# Mutations in a minibinder against a BLUF domain-containing protein

The target was a BLUF domain-containing protein from Pirellulaceae, or possibly one domain of it: MFALAYASYSTVDASELDLDGIATRASSKNAVLGITGYLCYDHGVFFQYLEGEDREVVWDLMEVIGQDSRHDIVNKVDLGEHDERVFPEWSMRYLNRSDLRRVDLENVLEHSIFHMDPKLYGQENIVALIKALVANISARQSQLKAV

The starting design was a 94-residue minibinder: SEREELKRKVQELVRDFQSAFRLAEEAGSDREKLAAFKREVEAVVRTVEAGEGQSDEAYIEVLKNAINALFRILVRLIEEIYLSPQYLEWDRRQ

Backbone model:
Amino acid sequence: MFALAYASYSTVDASELDLDGIATRASSKNAVLGITGYLCYDHGVFFQYLEGEDREVVWDLMEVIGQDSRHDIVNKVDLGEHDERVFPEWSMRYLNRSDLRRVDLENVLEHSIFHMDPKLYGQENIVALIKALVANISARQSQLKAV
Amino acid sequence: SEREELKRKVQELVRDFQSAFRLAEEAGSDREKLAAFKREVEAVVRTVEAGEGQSDEAYIEVLKNAINALFRILVRLIEEIYLSPQYLEWDRRQ
């Protein structure tokens, strides 16, 4: 499995975003591509985790996402390779604010995920933190079922 | 300025730790491990406070080192407490 994460600033108002519709359309496309992961949105900031068996497929998808005019990419992080698919049932899961509060690390997630800066935090520390937070989300997949 | 921005980021991280520690205490997490993590964070805070009288250039390096240290502590806290079987079992019951 190959994985990446990114953070971005929305270019459109929250009231004009159809987050559930975005996630549904992404879920359909990602299922065909063999891509799984989750999407977060809070206060104009997106975070997304993506994984797949083919590195080129994952990074080609990242290029398409980066060309979407509804946001501007702030940071992209190569999480490298890992053995097993972390989110086998989430072709794309939108984690809303209520879902993130149930993870009980909302303040840490918001600060660390949404404001990544490799020059300040160090690339290795950012990778380690994202992997730890992804593992925490994965441990709670059954509790974070989509409505 | 860079000095003020970095100091604000340190303060934000320390507040995040305080929230995380309260949650872990509510979950009944290992009290000795939590006390050790609290001492590590406090030691970083003391280093930042001790460095406040230095030149801006020197203090910026103190702040960068502190942010790096706090990030490493945070990763370990998540791994050792929030991914522990005990915490995950407690959380599942909520």

The site was largely helical, with a hydrophobic strip formed by target Leu105, Val108, Leu120, Tyr121, Leu129, Ala132 and Leu133. Binder helix 3 lay along this strip, helix 1 reached from target Leu120 to Asp104, and helix 4 met target Ala139 and Arg140. All structures were computed, and the effects on binding are predictions that no experiment has checked.

## Helix 3 and the hydrophobic strip

The first mutant changed binder tyrosine 82, which rested against target Leu105, to methionine. By the model, it was far less likely to bind than the start. No reliable placement on the target emerged, which suggested that a flexible chain could not replace the ring or its hydroxyl.

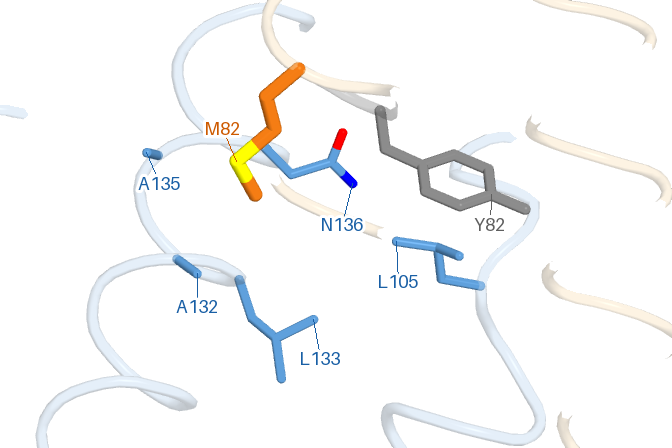
Tyrosine 82 (gray) to methionine (orange), overlaid on the earlier pose, with target residues including Leu105 and Asn136 in blue. Each close-up shows one of several predicted models, with close polar atoms joined by dashes; some don't hold up in repeat predictions, and the text doesn't count them.

A double mutant changed binder arginine 72 to tyrosine and leucine 74 to serine. Arg72 had grazed target Asn125, while Leu74 had contacted target Val108 and Leu129. Binding became far less likely in the model, and the complex could not be placed with confidence. Putting a small polar residue against hydrophobic ones was a plausible cause, although the two mutations were not separated.

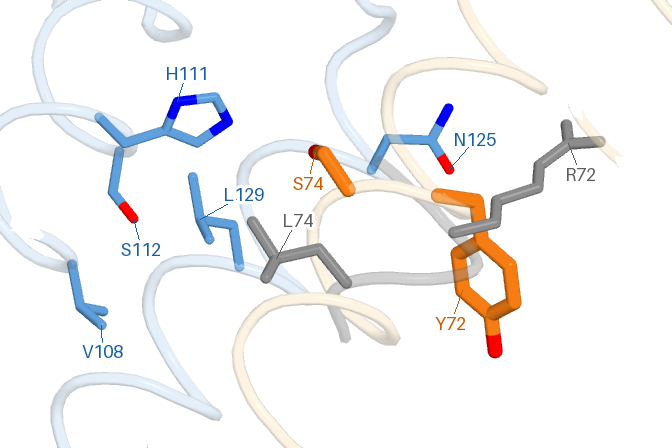
Arginine 72 to tyrosine and leucine 74 to serine, with target Val108, Asn125 and Leu129.

Binder isoleucine 78, seated against target Ala132 and Leu133, was changed to tyrosine. The modelled likelihood of binding stayed about level, so the start remained the current lead. Tyr78 reached target Val108, Leu133 and Asn136, forming a backbone hydrogen bond with the last. Other binder residues lost contacts with target Leu105, Val108 and His111, perhaps cancelling the gain.

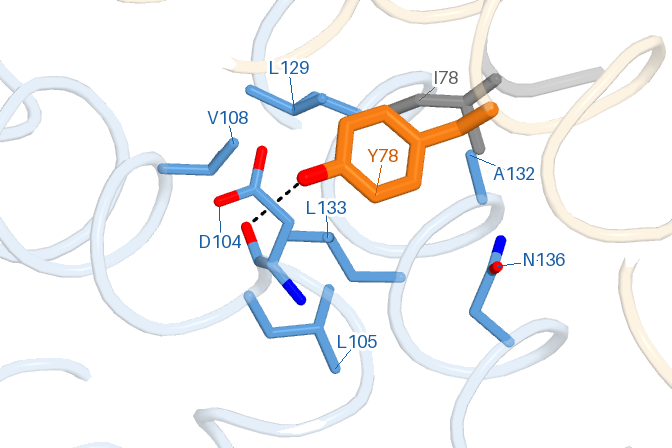
Isoleucine 78 to tyrosine, with target Val108, Ala132, Leu133 and Asn136.

## The contact faces of helices 1 and 3

In helix 1, binder leucine 23, which lay against target Asp104, was changed to glutamate. The model judged this mutant more likely to bind, and it became the current lead. Glu23 lightly touched target Arg101, Arg102 and Val103, while binder Tyr82 shifted from target Leu105 to Val103. An acidic side chain probably suited the nearby arginines better than leucine had.

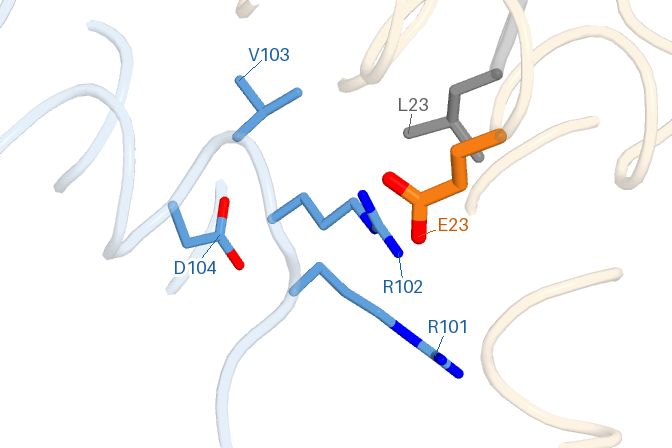
Leucine 23 to glutamate, with target Arg101, Arg102, Val103 and Asp104.

With Glu23 retained, binder isoleucine 78 was changed to leucine. The isoleucine had touched target Val103, Ala132 and Leu133. The mutant was predicted to be less likely to bind. Leu78 kept Ala132 but exchanged the other two for target Leu105, suggesting that shape mattered here as well as hydrophobicity.

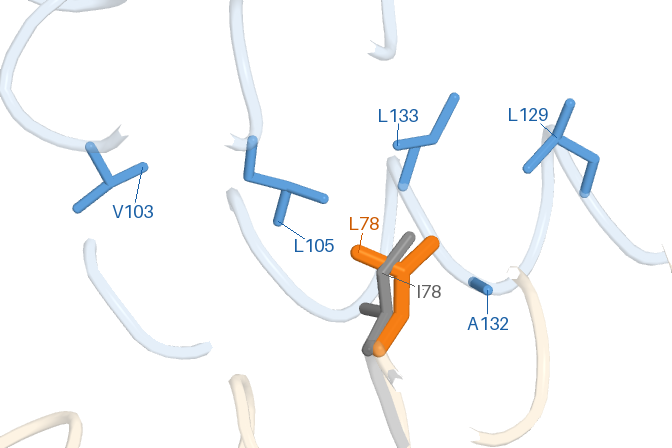
Isoleucine 78 to leucine, with target Val103, Leu105, Ala132 and Leu133.

Binder alanine 20, which had no consistent partner on the target, was changed to methionine. Binding was about as likely as before, by the model, and alanine was kept. Met20 found no lasting contact either, so its extra length apparently added little.

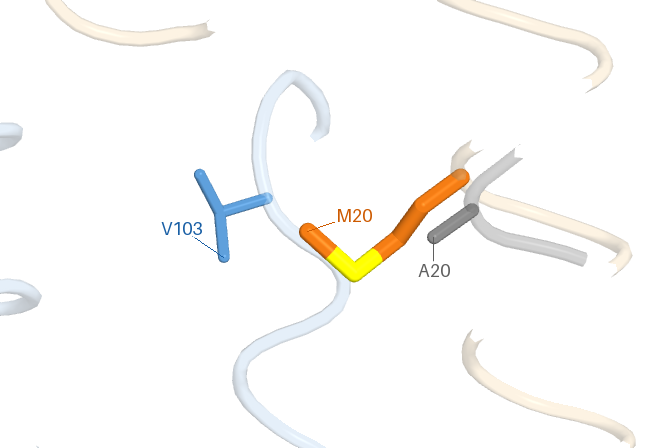
Alanine 20 to methionine, with target Val103.

The next mutation, binder valine 75 to methionine, replaced a residue lying against target Ala128 and Leu129. The model rated the mutant far less likely to bind than the current lead. It gave no dependable bound arrangement, possibly because the longer side chain lacked room between the helices.

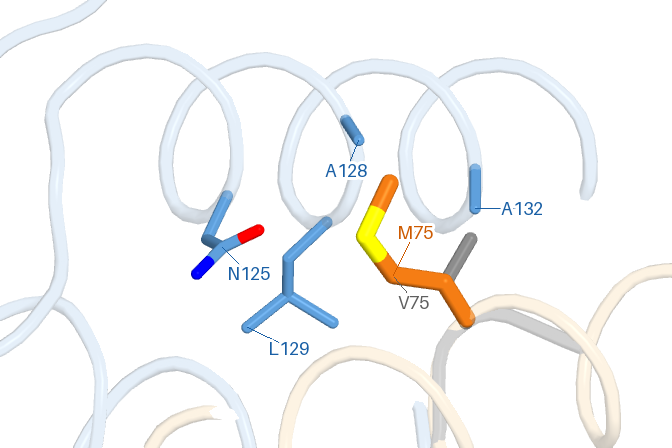
Valine 75 to methionine, overlaid on the earlier pose, with target Ala128, Leu129 and Ala132.

Binder leucine 83, in contact with target Ala135 and Asn136, was changed to tyrosine. This made binding far less likely in the model and left the binder's position uncertain. The ring may have been too bulky for a surface so close to the target's backbone.

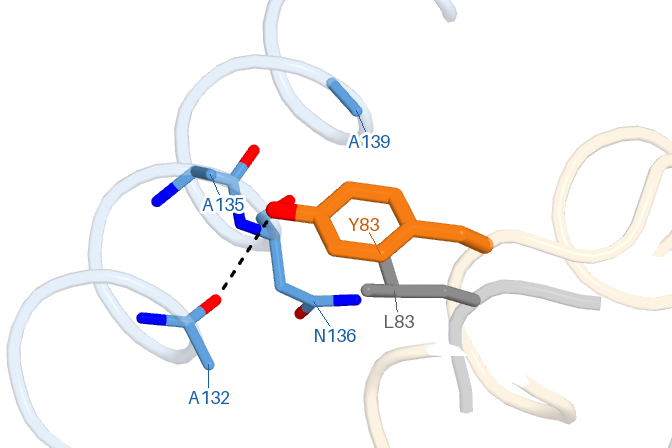
Leucine 83 to tyrosine, with target Ala132, Ala135, Asn136 and Ala139.

## Helix 4 and the adjoining helix 3

Binder arginine 92, which leaned on target Gln143, was changed to isoleucine. By the model, the mutant was less likely to bind. Ile92 only brushed Gln143, and binder Glu23 came near the like charge of target Asp104. The stiff, branched side chain may have fitted this edge of the site poorly.

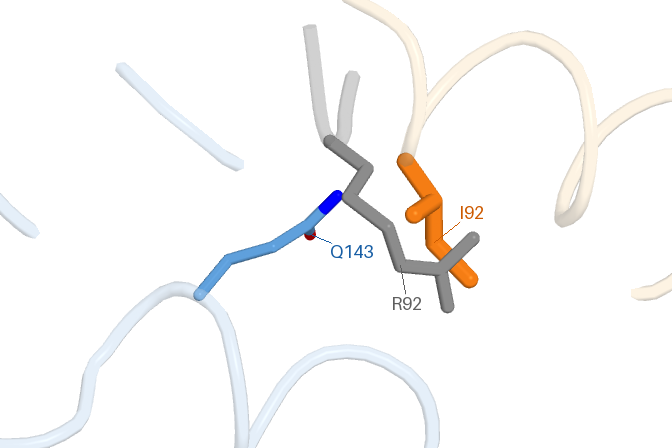
Arginine 92 to isoleucine, with target Gln143.

Another mutant changed binder arginine 72, in marginal contact with target Asn125, to lysine. The predicted chance of binding was essentially unchanged, and arginine stayed. Lys72 settled more closely against Asn125, but this exchange of one positive side chain for another seemed to matter little.

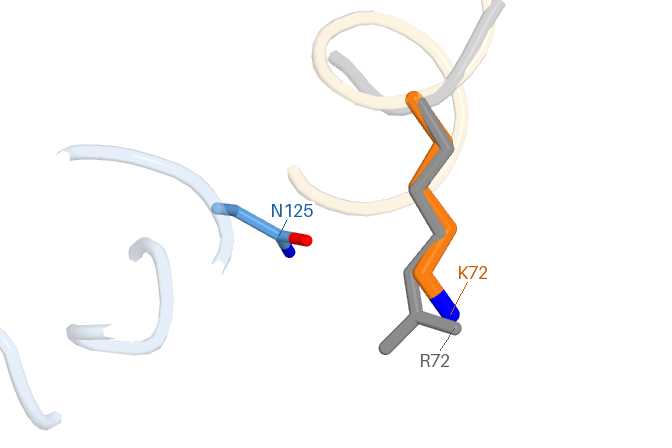
Arginine 72 to lysine, with target Asn125.

Binder tryptophan 90, which just reached target Arg101, was changed to glutamate. The model found this mutant far less likely to bind. Glu90 made no persistent contact, and binder Leu74 and Ile78 lost their respective contacts with target Leu129 and Leu133, although others formed elsewhere. The tryptophan's slight contact did not explain so large an effect; it may have supported the binder's own fold.

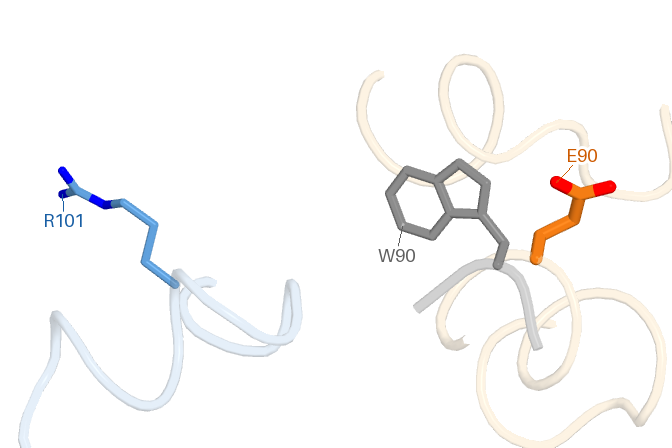
Tryptophan 90 to glutamate, with target Arg101.

Binder isoleucine 78, still against target Val103, Ala132 and Leu133, was next changed to phenylalanine. The mutant was modelled as about as likely to bind as the current lead and was not carried forward. Phe78 kept Val103 and Ala132 and traded Leu133 for target Leu129, apparently giving comparable hydrophobic coverage.

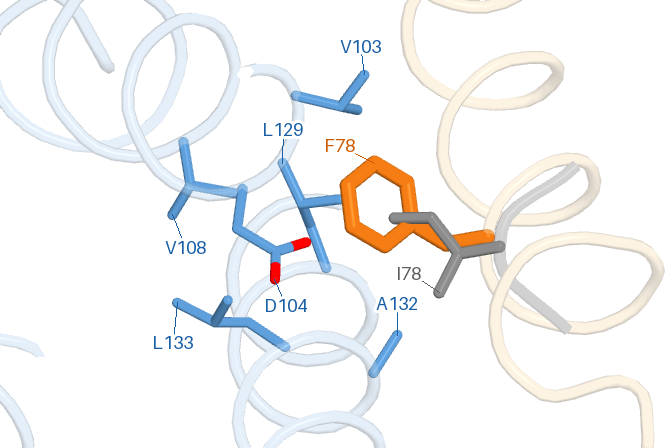
Isoleucine 78 to phenylalanine, with target Val103, Leu129, Ala132 and Leu133.

Binder arginine 92, the partner of target Gln143, was then changed to alanine. Binding became more likely, by the model, and Ala92 joined Glu23 in the current lead. Ala92 and binder Leu88 both contacted Gln143, while binder Ser19 met target Asp104 and Glu23 hydrogen-bonded to that residue's backbone. Given the isoleucine result, a small, helix-favoring residue probably let helix 4 sit more comfortably.

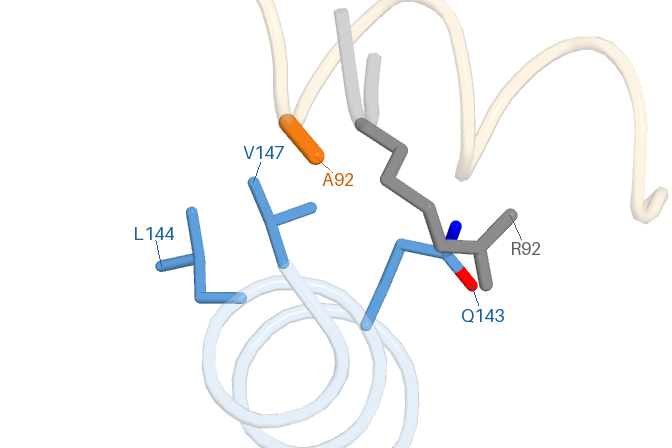
Arginine 92 to alanine, with target Gln143, Leu144 and Val147.

## The core of the interface

Binder isoleucine 78, now touching target Leu105, Ala132 and Leu133, was changed to arginine. The mutant was far less likely to bind, according to the model. No trustworthy complex emerged, consistent with the cost of burying a charge among nonpolar side chains.

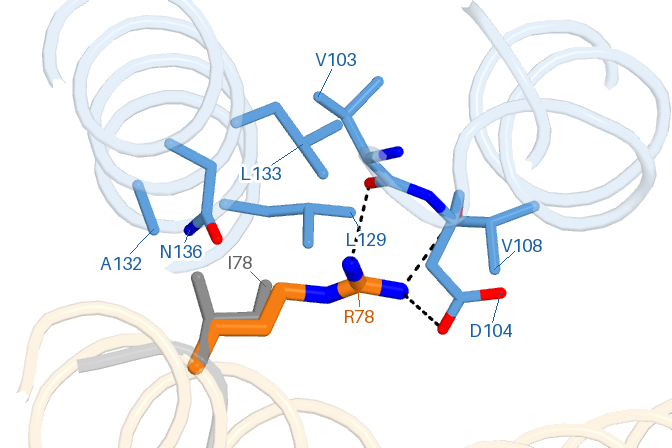
Isoleucine 78 to arginine, with target Val108, Leu129, Ala132 and Leu133.

A double mutant changed binder aspartate 16 to isoleucine and phenylalanine 71 to methionine. Asp16 had lain against target Val108, and Phe71 against target Ser112, Met116, Tyr121, Asn125 and Leu129. The model rated it far more likely to bind, and it became the current lead. Ile16 stayed on Val108, while Met71 exchanged Ser112 for target Ile126. Binder Trp90 gained contact with target Arg102, and several hydrogen bonds rearranged. Isoleucine plausibly suited the valine better than a carboxylate had, and methionine may have adapted to its pocket, but neither mutation was tested alone.

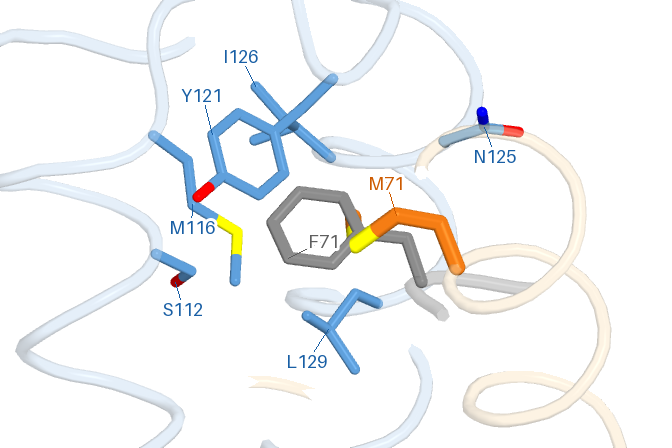
Phenylalanine 71 to methionine, with target Met116, Tyr121, Asn125, Ile126 and Leu129.

## The whole interface

The best design carried Ile16, Glu23, Met71 and Ala92 and was predicted to be far more likely to bind than the start: SEREELKRKVQELVRIFQSAFREAEEAGSDREKLAAFKREVEAVVRTVEAGEGQSDEAYIEVLKNAINALMRILVRLIEEIYLSPQYLEWDARQ

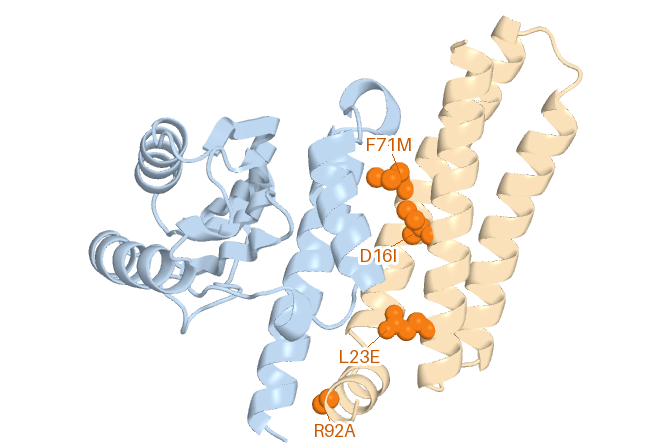
The final complex, with the target pale blue, the binder pale orange and side chains that differ from the start as orange spheres.

The predictions favored a closely fitted hydrophobic face on binder helix 3. Met71, Leu74 and Val75 surrounded target Leu129, Ile78 covered target Ala132 and Leu133, Tyr82 met target Leu105, and Leu83 met target Ala135. Binder Ile16, favored jointly with Met71, extended this face to target Val108. Position 78 tolerated aromatic rings but fared worse with leucine.

At the rim, the predictions favored acidic binder residues near the target's arginines: in the final model, Glu23 paired with Arg102, and Asp91 with Arg101, Arg102 and Arg140. They also favored keeping binder Trp90 and placing a small residue at position 92. They weighed against arginine at binder position 78, extra bulk at 75 or 83, loss of the ring at 82, glutamate at 90, isoleucine at 92, and the combination of Tyr72 with Ser74.